The binder covers a mixed surface on its target, a putative Se/S carrier protein-like domain-containing protein from Halanaerobiales. A helix bearing both nonpolar and charged side chains lies beside a largely hydrophobic stretch of strand, with loops at the margin. The binder is a helical miniprotein of 91 residues.

Target sequence: MFEEEYKLIVFDSTHHSLTAEDILKDAGYKIMMVPVLPEISADCGIAIKLEKQVKTTKLLGKLNKKGIELAGLYQVLVEKKEKKIKRLD

Starting binder sequence: NPEDEEIAKYLLQLMPIRALRLVKDPKLGKKVEKGEMSLEEAYDKVAVPYSKEYAVEFLGLSEKEADRIIEDNRPELLKDFKEKAEEALRK

A model of the two together, with the target as the first chain:
């Protein structure tokens, strides 16, 4: 039994992540700003956590329409403090 | 404690985005720019609640553990928040 599953949107700048947070909150998405996982990037950075059931096609369209490009989209599965990470895009 | 240090590193990574959010907030940012609110007060209003939410919801800590780590690391977290906020205010 895994403890948690979620999605991460990774951005190439703090400003993109802040703008994306505003867009997604205004659209009614439940999100959390979190540091980029070290398994994804050794560099400091900010990502947006989404619940696993969130459909991302419309969400990504909203961000792209505002000129925000992702560095990546990932699925994260947490089991017994271990993380399994899969890139979705 | 090595585990506390790792958690504090993650909390520290959050301070740049929290400082930027403060500066861009139309209510709080103006108060800070006018000197009507200190950066220490702004940190308590903006950074501490998010740090606790992150520690509990993302890192899996209890509320007591989150409160302890945030308070134990307050000097470092607050210092970084202030530096990033001052930098953002200078544009």
């Amino acid at each position: 039994m895994f403890e948690e599953e979620y999605k991460l949107i990774v951005f190439d700048s703090t400003h993109h992540s802040l703008t994306a947070e505003d867009i997604l909150k205004d659209a009614g998405y439940k999100i959390m700003m979190v540091p980029v996982l070290p398994e994804i990037s050794a560099d400091c950075g900010i990502a947006i956590k989404l619940e696993k059931q969130v459909k991302t096609t419309k969400l990504l369209g909203k961000l792209n329409k505002k000129g925000i490009e992702l560095a990546g989209l990932y699925q994260v599965l947490v089991e017994k403090k271990e993380k399994k990470i899969k890139r979705l895009d | 404690n090595p585990e506390d240090e790792e958690i504090a590193k993650y909390l520290l990574q959050l301070m740049p985005i929290r400082a930027l959010r403060l500066v861009k907030d139309p209510k709080l940012g103006k108060k800070v720019e006018k000197g009507e609110m200190s950066l220490e007060e702004a940190y308590d209003k903006v950074a501490v609640p998010y740090s606790k939410e992150y520690a509990v919801e993302f890192l899996g800590l209890s509320e007591k553990e989150a409160d302890r780590i945030i308070e134990d690391n307050r000097p470092e977290l607050l210092k970084d928040f202030k530096e990033k906020a001052e930098e953002a205010l200078r544009k």

All structures and binding outcomes described here are computed, not measured.

In the starting design, binder helix 1 spans the site. Its Gln13 and Leu14 lie against target Pro35, its Ile17 sits between the target's helix and strands, and its Arg18, Leu20, Arg21 and Lys24 face the target helix. Binder helix 3 covers the strand from target Met32 to Pro35. Each step mutates the template, meaning the best design so far, and is judged against it.

## Step 1: R21E

In the R21E variant, predicted recognition of the target is poorer than in the template. Arg21, on binder helix 1, rests against target Leu18 and forms salt bridges with target Glu21 and Asp22. The variant cannot be placed reliably on the target, so its contacts are unknown. A glutamate would bring negative charge toward two acidic side chains, which probably turns attraction into repulsion. Arg21 stays.

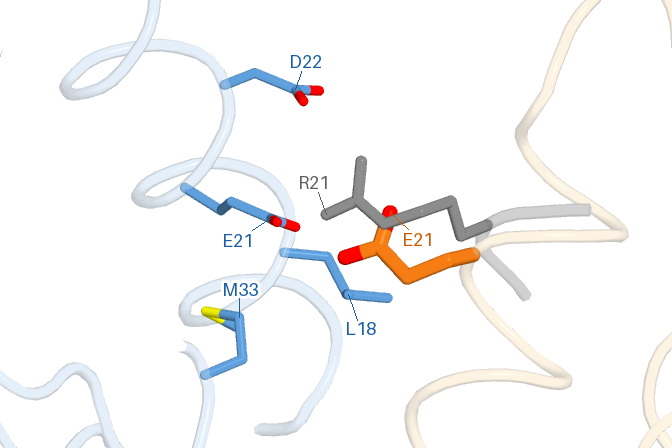
R21E, with the old side chain in gray, the new one in orange, and target Leu18, Glu21, Asp22 and Met33 in blue. The close-ups each come from a single predicted structure, whose polar contacts are dashed; some don't hold up in repeat predictions, and the text doesn't count them.

## Step 2: L20A and F58W

With L20A and F58W together, the binder's modelled hold on the target is looser. In the template, Leu20 on helix 1 touches target His15 and Leu18, while Phe58 on helix 3 nestles against target Tyr6, Val34 and Lys49. No dependable arrangement emerges for the variant. Alanine may leave a gap, or tryptophan may be too bulky, but the two effects cannot be separated. Neither mutation is kept.

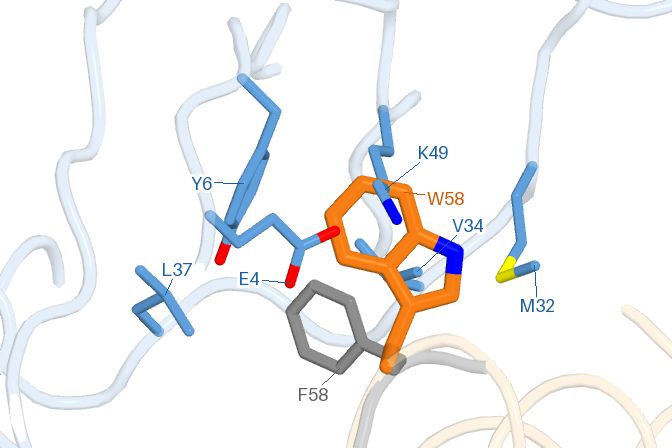
F58W, with the variant laid onto the earlier design's pose, near target Tyr6, Met32, Val34 and Lys49.

## Step 3: R18Y

The predicted outcome of R18Y is a gain in binding to the target. Arg18 on binder helix 1 forms a salt bridge with target Glu21, whereas the tyrosine makes no lasting contact. Binder Arg21 also loses its contact with target Leu18 and its bridge to target Asp22. These losses do not explain the gain, though they suggest that the bridge from position 18 is dispensable. R18Y enters the template.

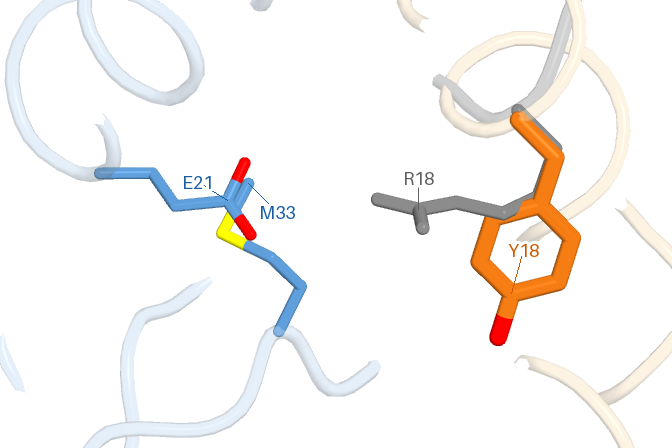
R18Y, shown with target Glu21 and Met33.

## Step 4: I17D

In this model, I17D appears to leave the binder better at binding the target. Ile17 on binder helix 1 contacts target Thr14, Leu18, Met33 and Ile46. Aspartate keeps only Leu18 and Met33 and puts its charge near target Glu21, which looks unfavorable locally. Elsewhere, binder Arg21 and Lys24 both gain salt bridges to target Asp22, while binder Glu57 eases off target Met32. The new bridges may outweigh the lost packing, perhaps through a small shift of the helix. I17D is carried forward.

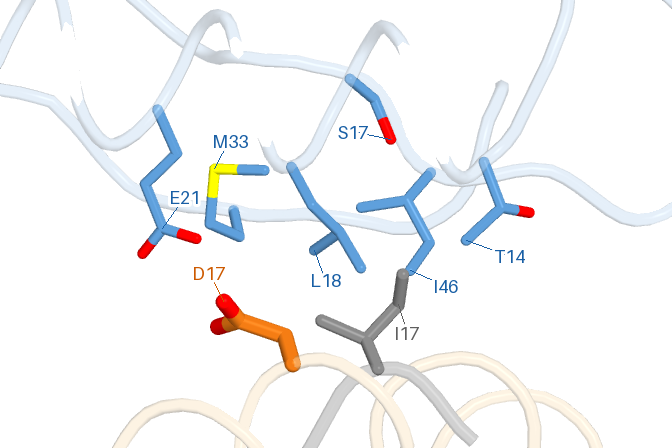
I17D among target Thr14, Leu18, Glu21, Met33 and Ile46.

## Step 5: F58E

Due to F58E, the predicted interaction is severely undermined. Phe58 on binder helix 3 lies against target Tyr6, Met32, Val34 and Lys49. Glutamate keeps the last three and adds a salt bridge to Lys49, but no longer reaches Tyr6. On this template the charge pair apparently fails to make up for the ring, although the contacts alone do not account for so large a drop. The template is unchanged.

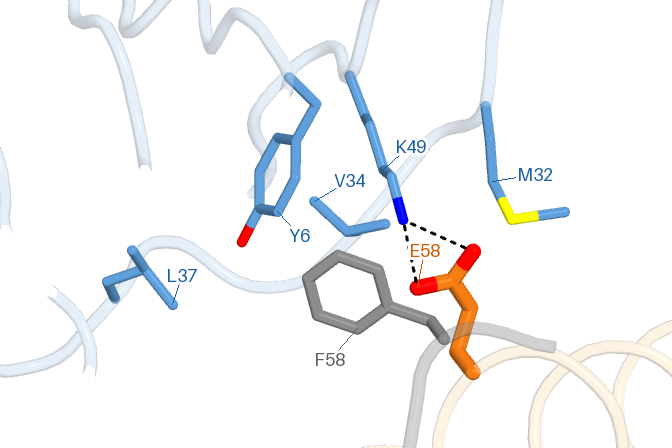
F58E beside target Tyr6, Met32, Val34 and Lys49.

## Step 6: D17E

In the D17E variant, computed recognition of the target is far poorer than in the template. Binder Asp17 sits against target Leu18 and Met33, already close to the like charge of target Glu21. The variant has no trustworthy bound structure. One extra methylene may push the carboxylate nearer Glu21 or deeper among nonpolar side chains, where shedding its water is costly. Asp17 stays.

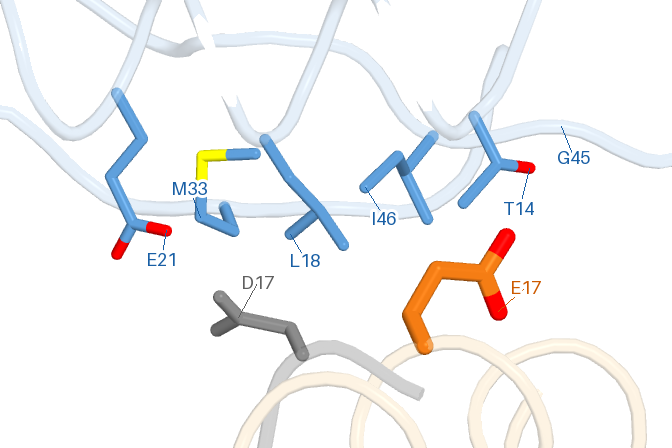
D17E, shown with target Thr14, Leu18, Glu21, Met33 and Ile46.

## Step 7: E57M and F58D

The mutations are E57M and F58D, and the binder's expected hold on the target is much looser. Both are on binder helix 3, where Glu57 only grazes target Met32 and Phe58 covers target Tyr6, Met32, Val34 and Lys49. The variant's position on the target is uncertain. Aspartate offers little carbon surface to replace the ring, which is a plausible cause, but this step does not isolate it. Both mutations are dropped.

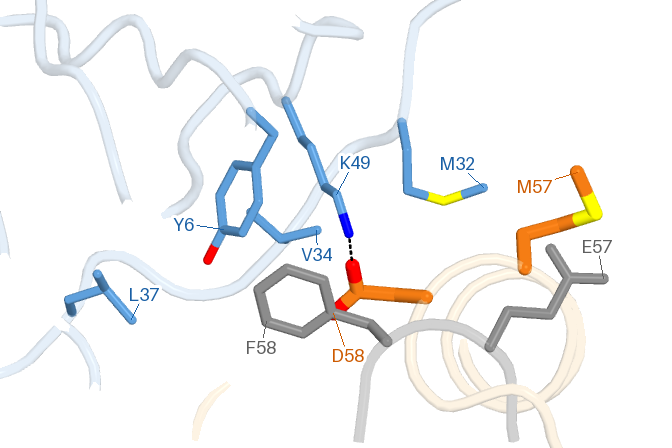
F58D and E57M near target Tyr6, Met32, Val34 and Lys49.

## Step 8: L14A and K24R

The outcome of L14A with K24R is a large loss of predicted binding. On binder helix 1, Leu14 rests on target Val34 and Pro35, and Lys24 pairs with target Asp22. The model settles on no clear complex for the variant. Arginine preserves the positive charge while alanine removes most of a hydrophobic side chain, so L14A is the likelier cause, though that is an inference. Neither is kept.

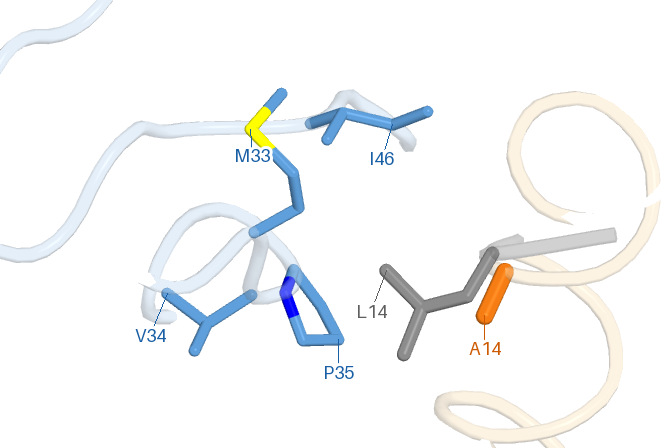
L14A, with the variant superposed on the earlier design's pose, beside target Met33, Val34, Pro35 and Ile46.

## Step 9: Y10F

In this model, Y10F appears to leave the binder far worse at binding the target. Tyr10 on binder helix 1 leans on target Pro35. Phenylalanine lacks only the hydroxyl, yet the variant cannot be positioned with confidence. The known contact does not explain this, though the position may prefer a side chain with a polar end. Tyr10 remains in the template.

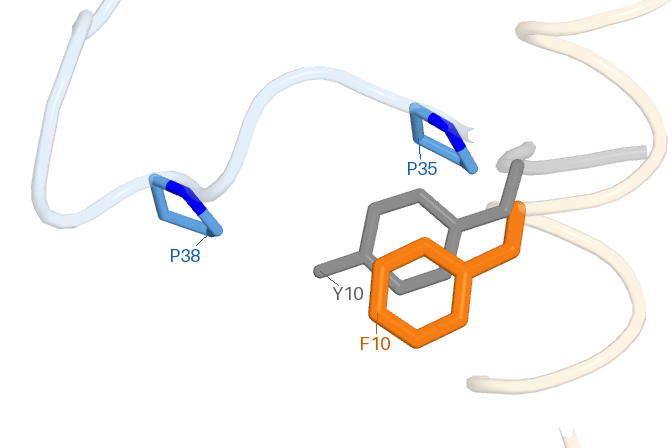
Y10F next to target Pro35 and Pro38.

## Step 10: R21M

Due to R21M, the modelled interaction is greatly weakened. Binder Arg21 now bridges target Glu21 and Asp22, despite the nearby positive charge of target Lys25. Methionine is long and flexible but cannot form salt bridges, and the variant finds no convincing placement. Together with R21E, this suggests that the position needs positive charge and that length alone is not enough. Arg21 is retained.

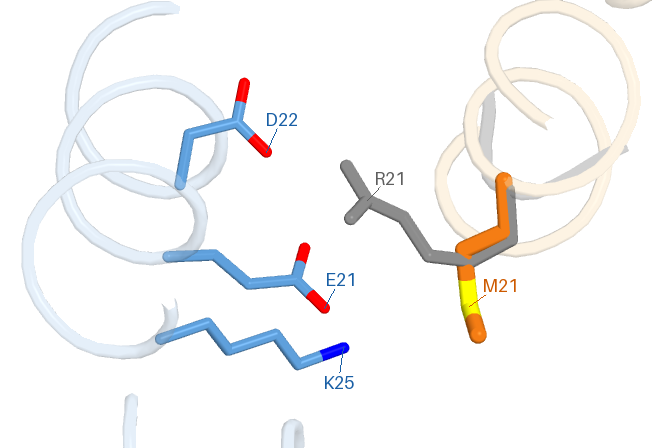
R21M, with the variant laid onto the earlier design's pose, facing target Glu21, Asp22 and Lys25.

## Step 11: L14S and K24E

In the variant carrying L14S and K24E, predicted recognition is far poorer than in the template. The new contacts cannot be read reliably, but either mutation could be harmful. Serine puts a small polar group where binder Leu14 covers target Val34 and Pro35, and glutamate reverses the charge that binder Lys24 presents to target Asp22. The template keeps both original residues.

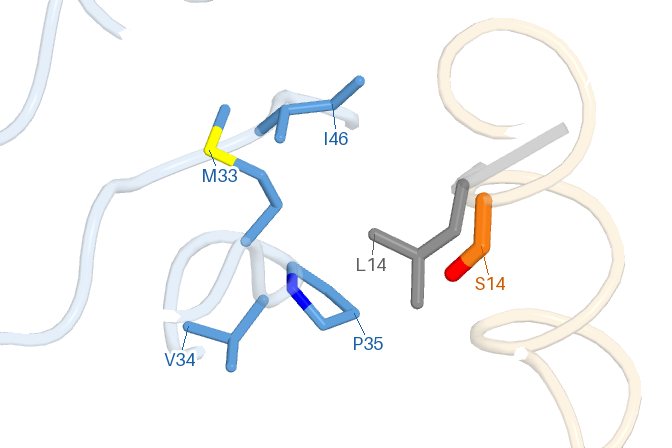
L14S, with the variant overlaid on the earlier design's pose, near target Met33, Val34, Pro35 and Ile46.

## Step 12: Y10Q and K91Q

With Y10Q and K91Q, the binder's computed hold on the target is tighter. Binder Gln10 lies against target Pro35, as the tyrosine does. Position 91, in the loop at the binder's C-terminus, has no persistent target contact before or after. The result fits a preference for a polar end at position 10, but the contacts show no clear cause and neither mutation is tested alone. Both join the template.

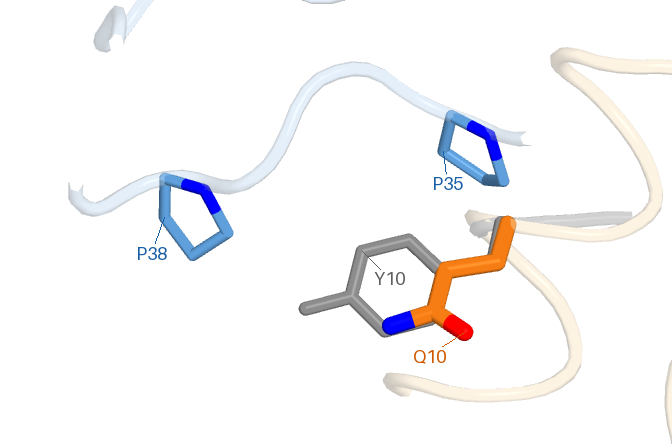
Y10Q next to target Pro35 and Pro38.

## Step 13: D17L and A88F

The predicted outcome of D17L with A88F is a gain in binding. Binder Leu17 keeps the contacts with target Leu18 and Met33, adds target Ile46 and removes the negative charge beside target Glu21. On binder helix 4, Phe88 reaches target Thr14 and His15, where alanine has no regular contact.

Binder Gln13 also gains contact with target Pro35, and binder Leu20 with target Thr14 and His15. In exchange, binder Lys24 loses its bridge to target Asp22, and binder Glu53 leaves target Met32. Broader nonpolar packing probably drives the gain, though each mutation's share is unknown. Both are carried forward.

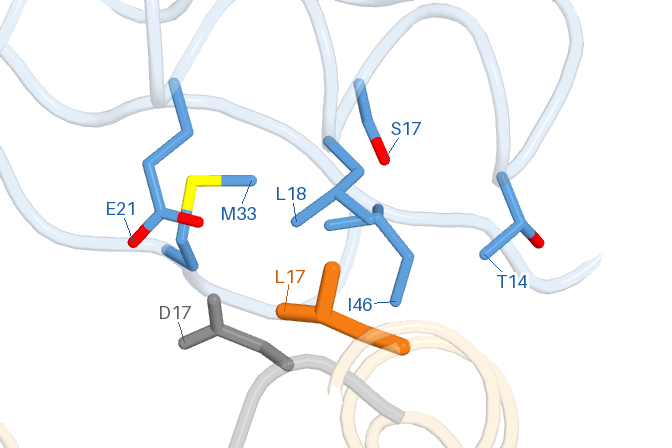
D17L among target Thr14, Leu18, Glu21, Met33 and Ile46.

## Step 14: F58E

In this model, F58E appears to leave the current template better at binding the target. The local exchange matches step 5: binder Glu58 gives up target Tyr6, stays against target Met32, Val34 and Lys49, and forms a salt bridge with Lys49. These contacts therefore do not explain the reversal. The template has since acquired Y10Q, K91Q, D17L and A88F, and firmer packing elsewhere may let it trade the ring for a charge pair. This time F58E is kept.

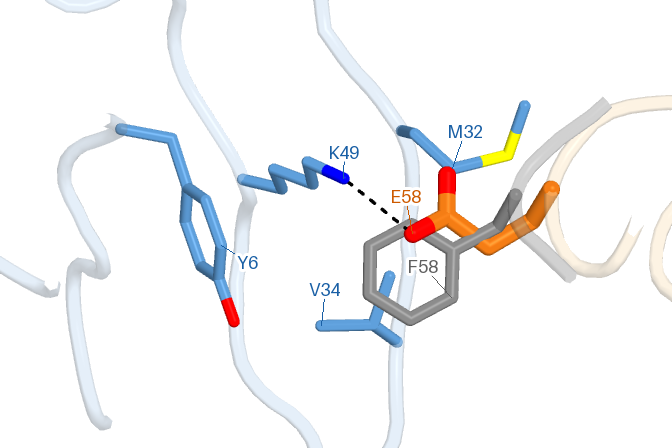
F58E, shown with target Tyr6, Met32, Val34 and Lys49.

## Step 15: E57M

With E57M, the predicted interaction is essentially undisturbed. Glutamate and methionine at this position on binder helix 3 both merely brush target Met32, so there seems little to gain or lose. This points toward F58D as the problem in step 7, although the template differs. Glu57 stays.

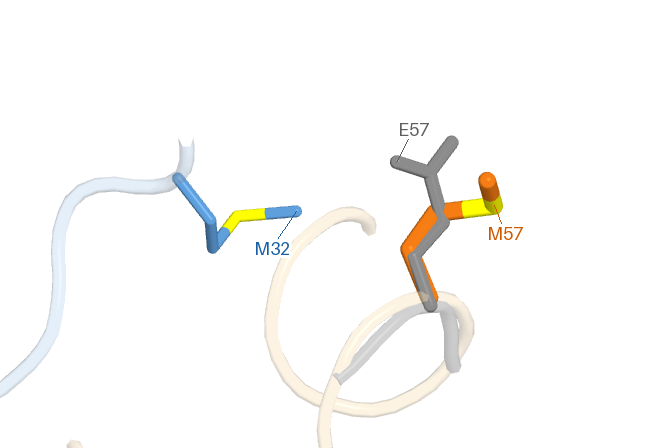
E57M beside target Met32.

## Step 16: Q10M and Q13F

In the variant with Q10M and Q13F, modelled recognition of the target is poorer than in the template. On binder helix 1, Met10 has only a glancing contact with target Pro35, where glutamine sits more closely. Binder Phe13 touches target Pro35 and Cys44 just as Gln13 does, so its bulk brings no new partner. Binder Glu58 also comes near the like charge of target Glu4. Weaker packing or this repulsion could contribute, and neither mutation can be blamed alone. Neither is adopted.

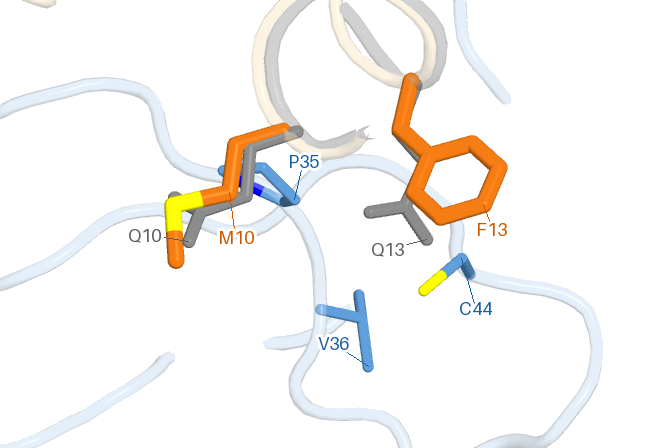
Q13F and Q10M near target Pro35, Val36 and Cys44.

## The final design and what the target wants

The best design is the template from step 14. It carries Y10Q, I17L, R18Y, F58E, A88F and K91Q relative to the start, is predicted to bind far better, and has a confidently modelled interface.

Final binder sequence: NPEDEEIAKQLLQLMPLYALRLVKDPKLGKKVEKGEMSLEEAYDKVAVPYSKEYAVEELGLSEKEADRIIEDNRPELLKDFKEKAEEFLRQ

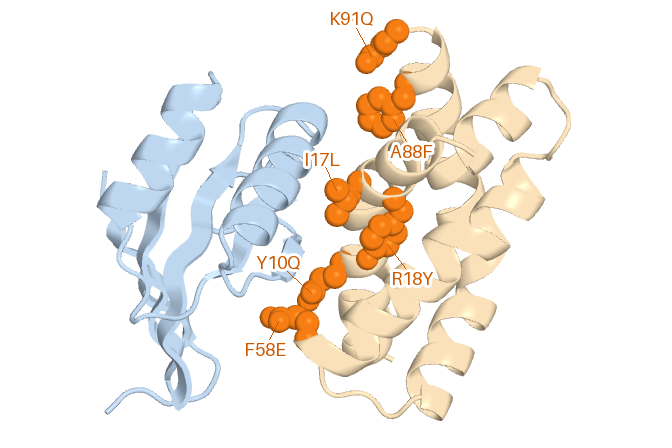
The whole final complex, with the target in pale blue, the binder in pale orange and the side chains that differ from the start as orange spheres.

The predictions favor a hydrophobic center. Binder Leu14 and Tyr54 cover target Val34 and Pro35, binder Leu17 meets target Leu18, Met33 and Ile46, and binder Leu20 and Phe88 lie against target Thr14 and His15. Support for these residues comes from contacts and paired mutations, and Tyr54 is never varied. Hydrophobicity is not the whole story at position 17, since aspartate outranks isoleucine there.

Around this center, the predictions favor a positive side chain at binder position 21, facing target Glu21, and glutamines at binder positions 10 and 13 beside target Pro35. Binder position 58 suits a side chain long enough to lie along target Met32, Val34 and Lys49. Glutamate is preferred there in the final setting and phenylalanine in an earlier one, so a rejected mutation can merit retesting after other positions change.

The predictions argue against removing or reversing the charge of binder Arg21, and against glutamate at position 17 or phenylalanine at position 10. Less directly, they disfavor shrinking binder Leu14 or Leu20 and placing aspartate or tryptophan at position 58.